Target, the flagellar protein FliT from Clostridiaceae: MTNYINLLIEKKRILLEAYEETKISGVDIEECINVLSTNNIRFDELKAIQVKLSLLMEEGDIEEGNLQREILNLLVKIKDNTFKIQKRIEEEKKITANAINDFSSVKQVASSYVKKEQGPVFVDKDF

Starting minibinder: SFDDDWWAGNRGDSRSLRDVRRRIAGARDPDNPEAVRAIRDYVEPLDRALSFLRGQIEFLEELRR

Backbone model:
Amino acid sequence: MTNYINLLIEKKRILLEAYEETKISGVDIEECINVLSTNNIRFDELKAIQVKLSLLMEEGDIEEGNLQREILNLLVKIKDNTFKIQKRIEEEKKITANAINDFSSVKQVASSYVKKEQGPVFVDKDF
Amino acid sequence: SFDDDWWAGNRGDSRSLRDVRRRIAGARDPDNPEAVRAIRDYVEPLDRALSFLRGQIEFLEELRR
């Protein structure tokens, strides 16, 4: 009981920190990259907690139910913000790829940096 | 690794996104190999960041299950 609930409390605390990290106003690409780097550490901590939780039995009481609900709400919020960060990075890549296309229109088509548009296009490489 | 330099270097590394952006702005000649390298140096870290982000989103989905 105490071990399982204490791990859920720790899981919630780490998720809250991860959520706060994603609350960037953030059109700045460097800020977006920093969020990713910092939260990677937190997600490694969460993986360790998930392993410990898998070795314990659930309590099934009201305190666990409240913690699980709060955790689920945080996961949704983190995912939504992380998706916004992903879109911002995709936009930056698209802008940079357009600069390559400008070079190509002048004559520089055979460059190794023109990857046949497979990387920056909306159709993924698995087609 | 190149990703490590990019993640950590924003705070004191000579290689930062601002530095890469300056190189791209200064080397817009399509026949200039420096321009090509500067664009590559900017795009490759973005691709790696997107790969890591996909992993983070997958992990968050796994935790929701």
């Amino acid at each position: 009981m105490t071990n399982y609930i204490n791990l859920l409390i720790e899981k919630k605390r780490i998720l809250l920190e991860a959520y706060e990290e994603t609350k960037i106003s953030g059109v700045d690409i460097e800020e977006c990259i920093n969020v990713l780097s910092t939260n990677n550490i937190r997600f490694d901590e969460l993986k360790a907690i998930q392993v410990k939780l898998s070795l314990l039995m659930e309590e099934g009481d009201i305190e666990e139910g409240n913690l699980q609900r709060e955790i689920l709400n945080l996961l949704v919020k983190i995912k939504d913000n992380t998706f916004k960060i992903q879109k911002r990075i995709e936009e930056e890549k698209k802008i940079t790829a357009n600069a390559i296309n400008d070079f190509s229109s002048v004559k520089q088509v055979a460059s190794s940096y023109v990857k046949k548009e497979q990387g920056p296009v909306f159709v993924d490489k698995d087609f | 690794s190149f990703d490590d330099d990019w993640w950590a270097g924003n705070r004191g590394d000579s290689r930062s996104l601002r530095d890469v952006r300056r190189r791209i702005a200064g080397a817009r000649d399509p026949d200039n190999p420096e321009a090509v390298r500067a664009i590559r140096d900017y795009v490759e870290p973005l691709d790696r960041a997107l790969s890591f982000l996909r992993g983070q989103i997958e992990f968050l989905e796994e935790l929701r299950r």

All structures and effects on binding were predicted by computer, and none were measured.

## Step 1

The binder replacements L17V, V36P, E61Q and L63M together gave a predicted loss. In helix 3, Q61 still touched target K79 but had no charge for a salt bridge, while the shorter V17 in helix 2 lost target I29. These losses may have outweighed the new contacts of M63 with target K11 and L46, and of P36 with target F103. The starting sequence remained the working design.

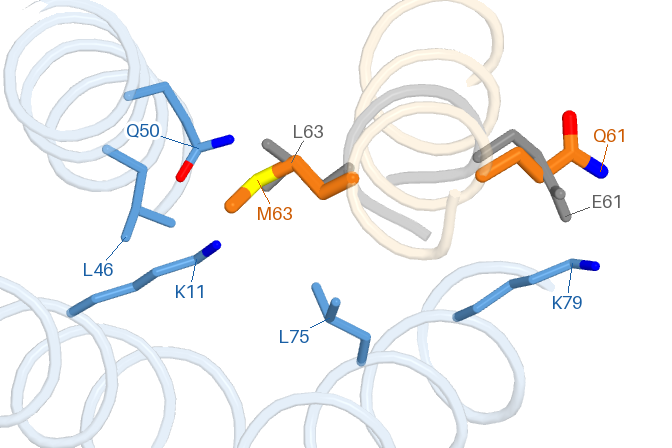
L63M and E61Q beside target K11, L46, Q50, L75 and K79, with old side chains in gray, new ones in orange and target residues in blue. Here and below, any dashes link polar atoms that lie close in one sampled model; the discussion ignores those that don't recur across predictions.

## Step 2

W7Y and R64V left predicted binding about the same and were not kept. Position 7 in helix 1 moved from target I33 to S37. Near the end of helix 3, V64 retained contact with target L72 and L75 and removed a positive charge beside target K79. Binder E61 lost its salt bridge to that lysine, however, possibly cancelling any benefit.

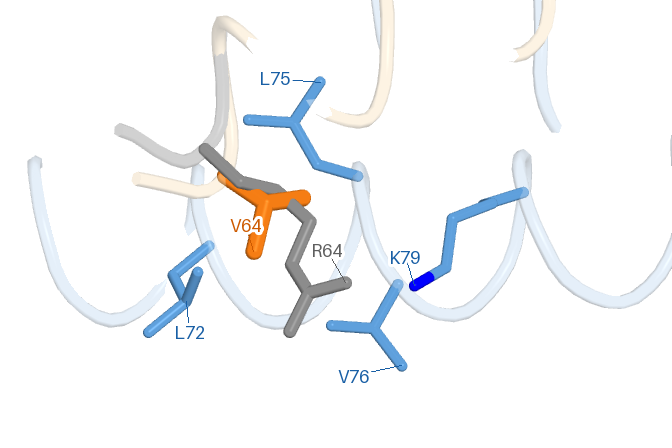
R64V with target L72, L75, V76 and K79.

## Step 3

Pairing L60I with R64E produced a predicted gain, and both entered the working design. E64 gave up the arginine's packing but formed a salt bridge with target K79, turning a likely repulsion into an attraction. I60 kept target F43, I78 and K79 and added L75. The binder also shifted, bringing its L46 and A49 against target I33. The charge reversal is a plausible cause, although it was not tested alone.

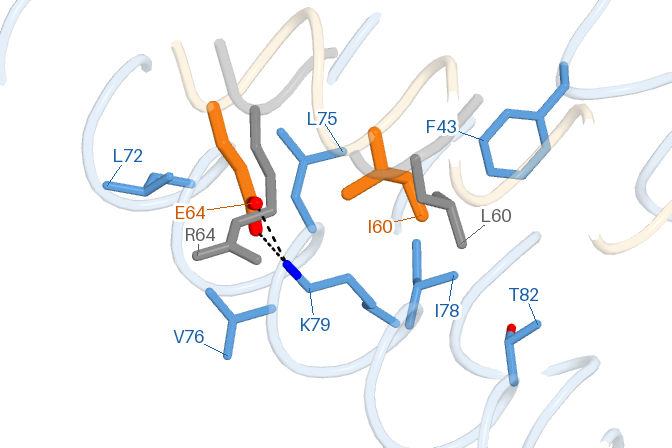
L60I and R64E among target F43, L72, L75, I78 and K79.

## Step 4

There was no appreciable predicted change from R15E and L17I, both in helix 2. Position 15 had no lasting target contact with either charge. Binder L17 had come to rest on target I95, and I17 lost this contact as the binder shifted, which suggests that it contributed little. Neither replacement was retained.

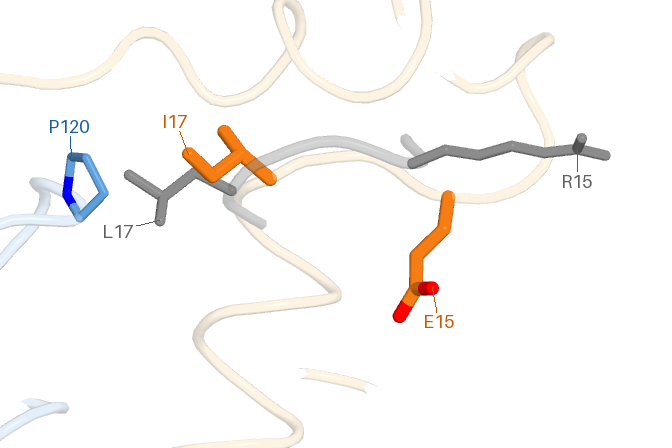
L17I and R15E with target P120, the old binder overlaid on the new pose.

## Step 5

L46M and E64G led to a predicted loss and were discarded. In the middle of helix 3, M46 kept target I89, E92 and K93 but lost the leucine's contacts with I29 and I33. Glycine removed the salt bridge from position 64 to target K79 and may also have loosened the helix end. Binder E61 paired with that lysine in the shifted complex, apparently without making up the difference.

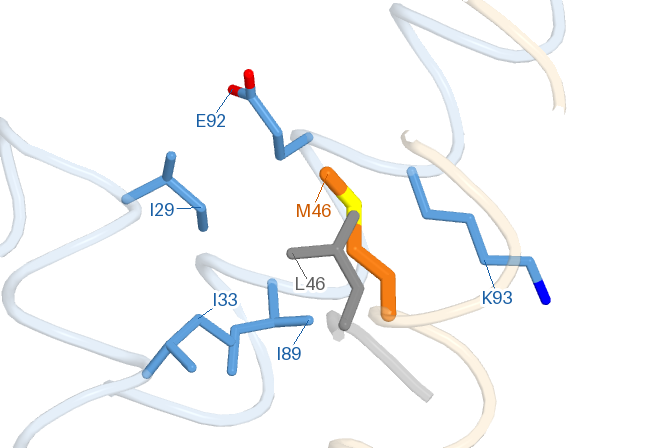
L46M with target I29, I33, I89, E92 and K93.

## Step 6

When L46M was combined with R28N, predicted binding held level, and the working design stayed as it was. This time M46 preserved all the leucine's contacts, while N28 in helix 2 lost a backbone hydrogen bond with target K107. Methionine thus appeared tolerable, pointing to E64G as the likelier source of the previous loss.

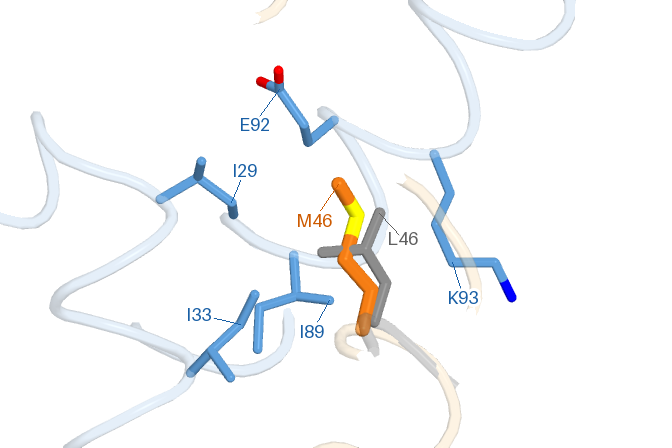
L46M amid target I29, I33, I89, E92 and K93.

## Step 7

A predicted loss followed R22D and L50K, so neither was kept. Position 22 stayed off the interface. In helix 3, K50 gained a salt bridge with target E90, but gave up the leucine's contact with target I89 and sat close to the like charge of K93. Binder L46 also lost target I89 as the pose moved. This patch seemed to favor nonpolar cover over an extra ion pair.

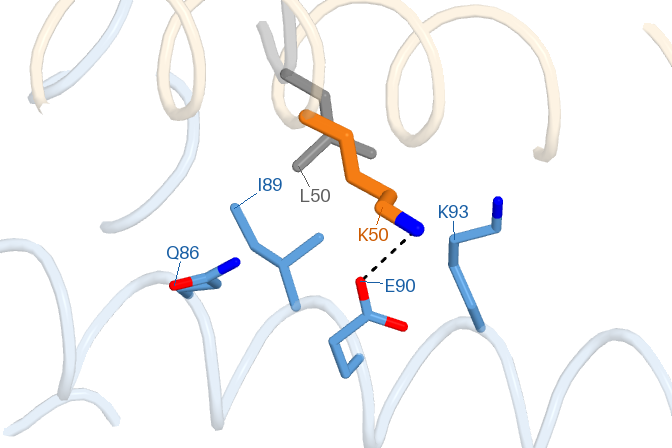
L50K beside target Q86, I89, E90 and K93.

## Step 8

R21K, R22Q, F52I and E61D were collectively neutral in the prediction and were not adopted. I52 still touched target L36 but lacked the ring's reach to S37 and N40. Meanwhile D61 formed a salt bridge with target K79, K21 settled against target A99, and position 22 remained out of contact. These changes may have balanced in the repositioned binder.

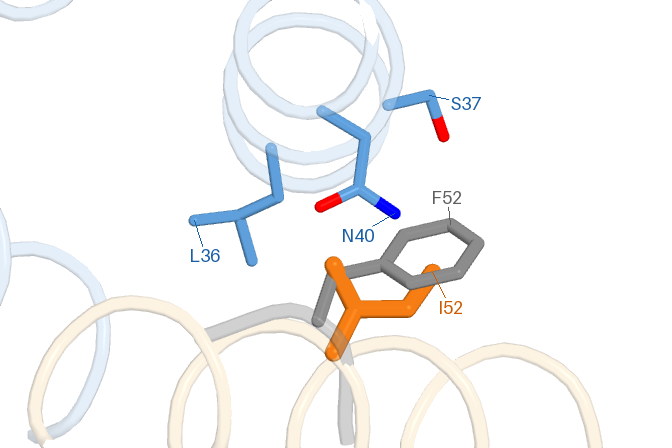
F52I with target L36, S37 and N40.

## Step 9

Introducing W6Y and L46N brought a predicted loss, and both were dropped. Y6 lost the tryptophan's contact with target E30. N46 kept target I89 and K93 but no longer reached I29, I33 or E92. A short polar amide probably suited this partly hydrophobic site less well than leucine or methionine, though W6Y and a change of pose may have contributed.

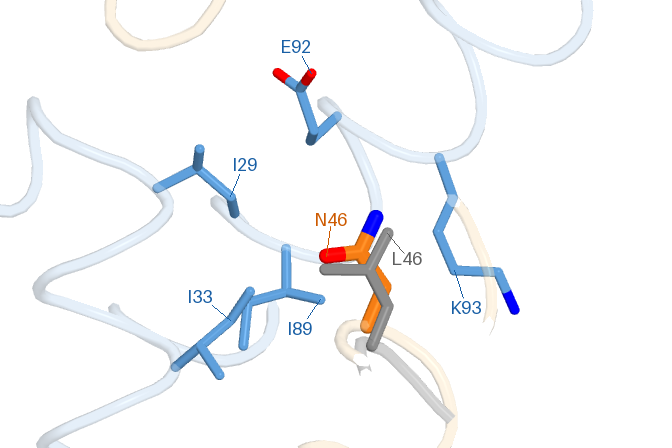
L46N with target I29, I33, I89, E92 and K93.

## Step 10

G9E, L17I, P45L and L53I yielded a predicted gain, and all joined the working design. In helix 3, I53 added target I85 to the leucine's contacts with L36, T82 and Q86, perhaps because its different branching fitted better. E9 and L45 made no persistent contact. The binder moved as well, placing I17 on target I33 and R18 in a salt bridge with target E30. No single replacement could be credited.

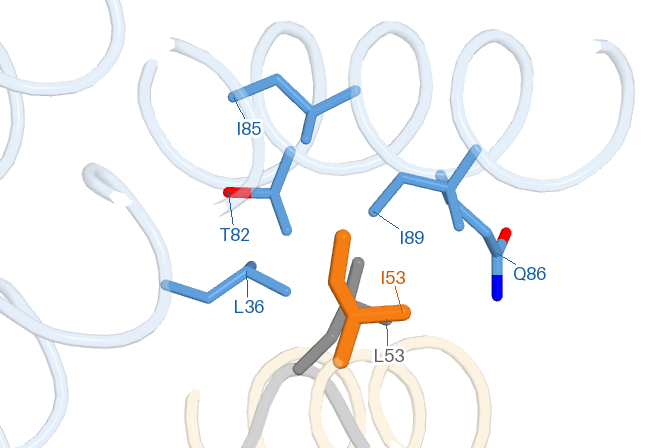
L53I among target L36, T82, I85, Q86 and I89.

## Step 11

The set P30S, L50V, R54Y and F59I resulted in a predicted loss and was set aside. Two helix 3 side chains became smaller: V50 lost target E90, and I59 lost target L46 while keeping F43 and K47. Y54 only grazed target Q86 and E90, and loop residue S30 gave up a faint contact with target F103. Thinner packing at binder positions 50 and 59 was a likely cause.

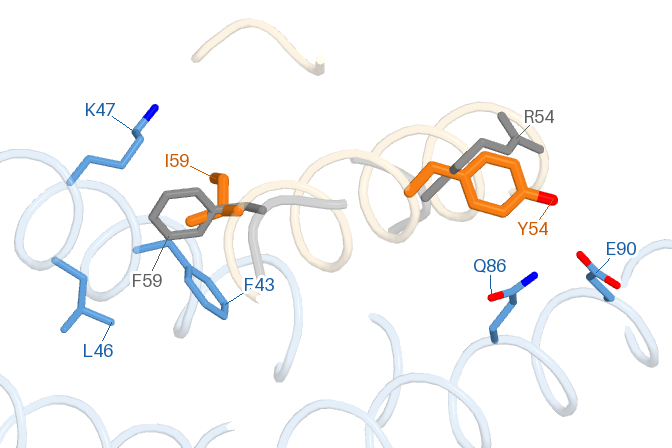
F59I and R54Y with target F43, L46, K47, Q86 and E90.

## Step 12

Predicted binding hardly moved with G12A and G55I, which were not carried forward. Loop position 12 only brushed target I33 before and after, and lost a similarly light touch on S37. Position 55 in helix 3 made no steady contact as either residue, so the added nonpolar bulk found little to engage.

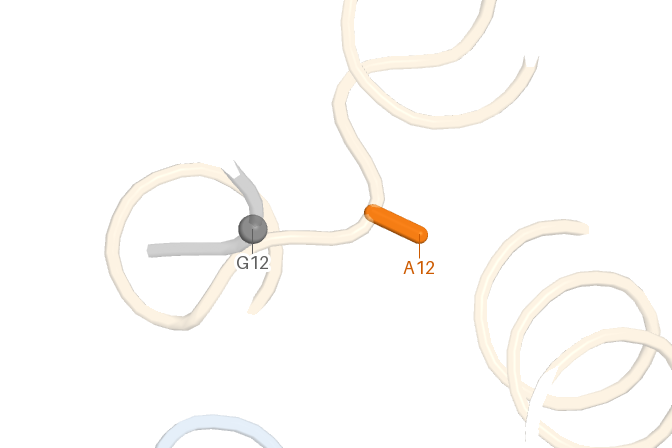
G12A with the old binder overlaid on the new pose and no target residue near enough to draw.

## Step 13

A8S and I60G gave neither a predicted gain nor a loss, leaving the working design unchanged. Position 8 lay off the interface, but I60 had rested against target F43, L75 and K79, and glycine kept only a trace of the L75 contact. Binder I57 and E61 made new interactions with target K79, which may have compensated. The contacts did not fully explain this tolerance.

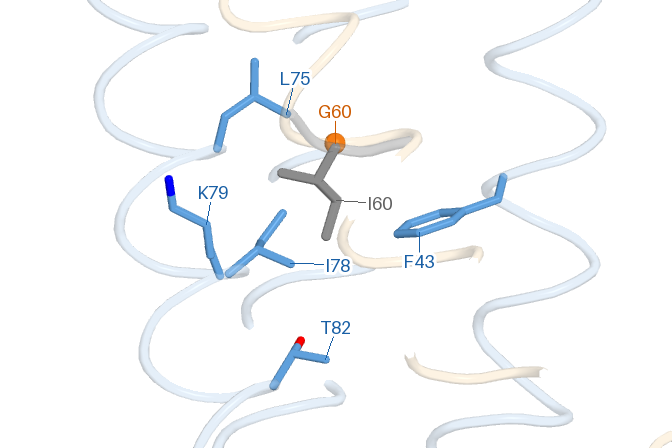
I60G beside target F43, L75, I78, K79 and T82.

## Step 14

With D47S and F59Y, the prediction was essentially flat, and neither was kept. S47 exchanged the salt bridge with target K93 for a hydrogen bond. Y59 stayed against target F43 and K47 but lost target L46. A polar partner for the lysine and an aromatic ring at position 59 may have preserved enough of the original chemistry.

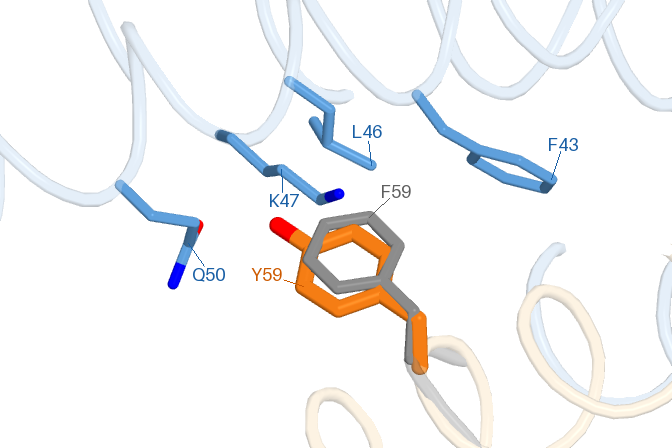
F59Y with target F43, L46, K47 and Q50.

## Step 15

Combining D47E, E61F, L63D and E64W in helix 3 caused a predicted loss, and the set was rejected. E47 lost the salt bridge to target K93, and W64 the one to target K79, which F61 still touched. D63 withdrew from target L75 and scarcely reached Q50. The tryptophan spread across target K11, L15, L46, Q50 and L75, but this apparently could not offset the lost charge pairs and leucine packing.

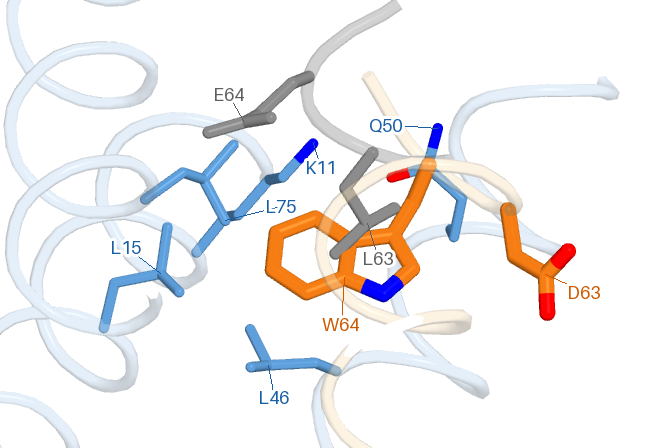
E64W and L63D with target K11, L15, L46, Q50 and L75, the old binder overlaid on the new pose.

## Step 16

P30L, D31Y, D47P and I57V registered a predicted loss and went no further. Loop residues L30 and Y31 reached target V106 and A110, respectively, while V57 traded target T82 for K79. P47 lost the salt bridge with target K93, and binder A35 and I39 came away from target F103. Proline lacks a backbone amide hydrogen, so it may also have distorted helix 3.

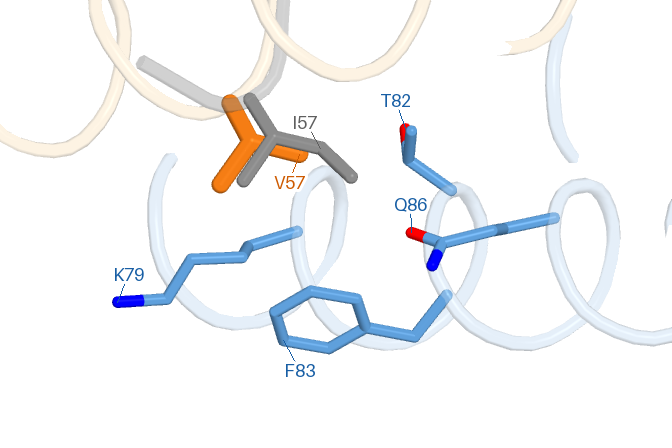
I57V beside target K79, T82, F83 and Q86.

## Step 17

I39Q and Q56R, both in helix 3, delivered a predicted gain and were adopted. R56 kept the hydrogen bond to the backbone of target L36 and the contact with F43, while adding packing against target N39 and a hydrogen bond to N40. Arginine's length and multiple donors plausibly suited this polar edge. Q39 retained target T96 and I100 but lost F103. Elsewhere, binder W7 and N10 gained hydrogen bonds with target N40 and S37, respectively, and binder R18 lost its salt bridge, so R56 could not be credited alone.

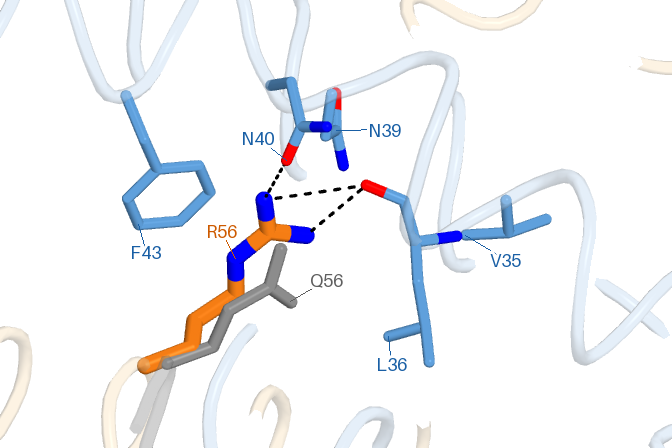
Q56R with target V35, L36, N39, N40 and F43.

## Final design

The best design overall carried G9E, L17I, I39Q, P45L, L53I, Q56R, L60I and R64E. It showed a large predicted gain over the start and a confidently modelled interface.

Final sequence: SFDDDWWAENRGDSRSIRDVRRRIAGARDPDNPEAVRAQRDYVELLDRALSFIRGRIEFIEELER

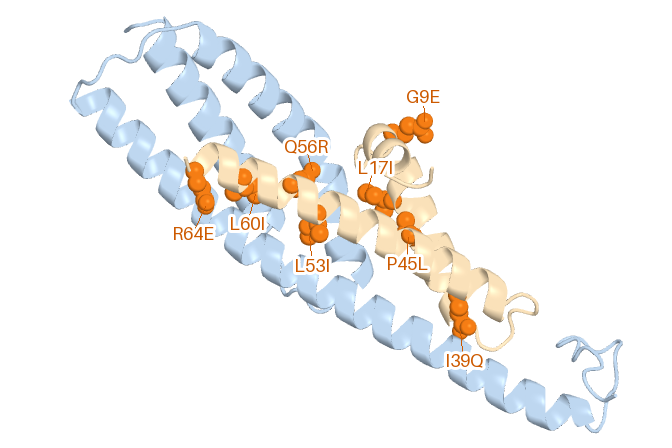
The whole final complex, with the target in pale blue, the binder in pale orange and side chains that differ from the start as orange spheres.

The predictions favored an interface carried by helix 3, with substantial nonpolar side chains along one face. Binder L46 and L50 covered target I89, I53 lay against target L36 and I85, F59 met target F43 and L46, and L63 reached target L75. Methionine at 46 and tyrosine at 59 were tolerated, as was even glycine at 60.

Around that face, the favored designs matched the target's polar groups: acidic side chains at 47 for target K93 and at 61 and 64 for target K79, and a long hydrogen bond donor at 56 for the target's L36 backbone and N40. Helices 1 and 2 added contacts that varied with the pose and offered less consistent guidance.

Because replacements came in groups, what to avoid remains an inference. The predictions argued against a short polar residue at binder position 46, lysine at 50, shrinking 50 and 59 together, aspartate at 63, proline at 47, and giving up the negative charge at 64.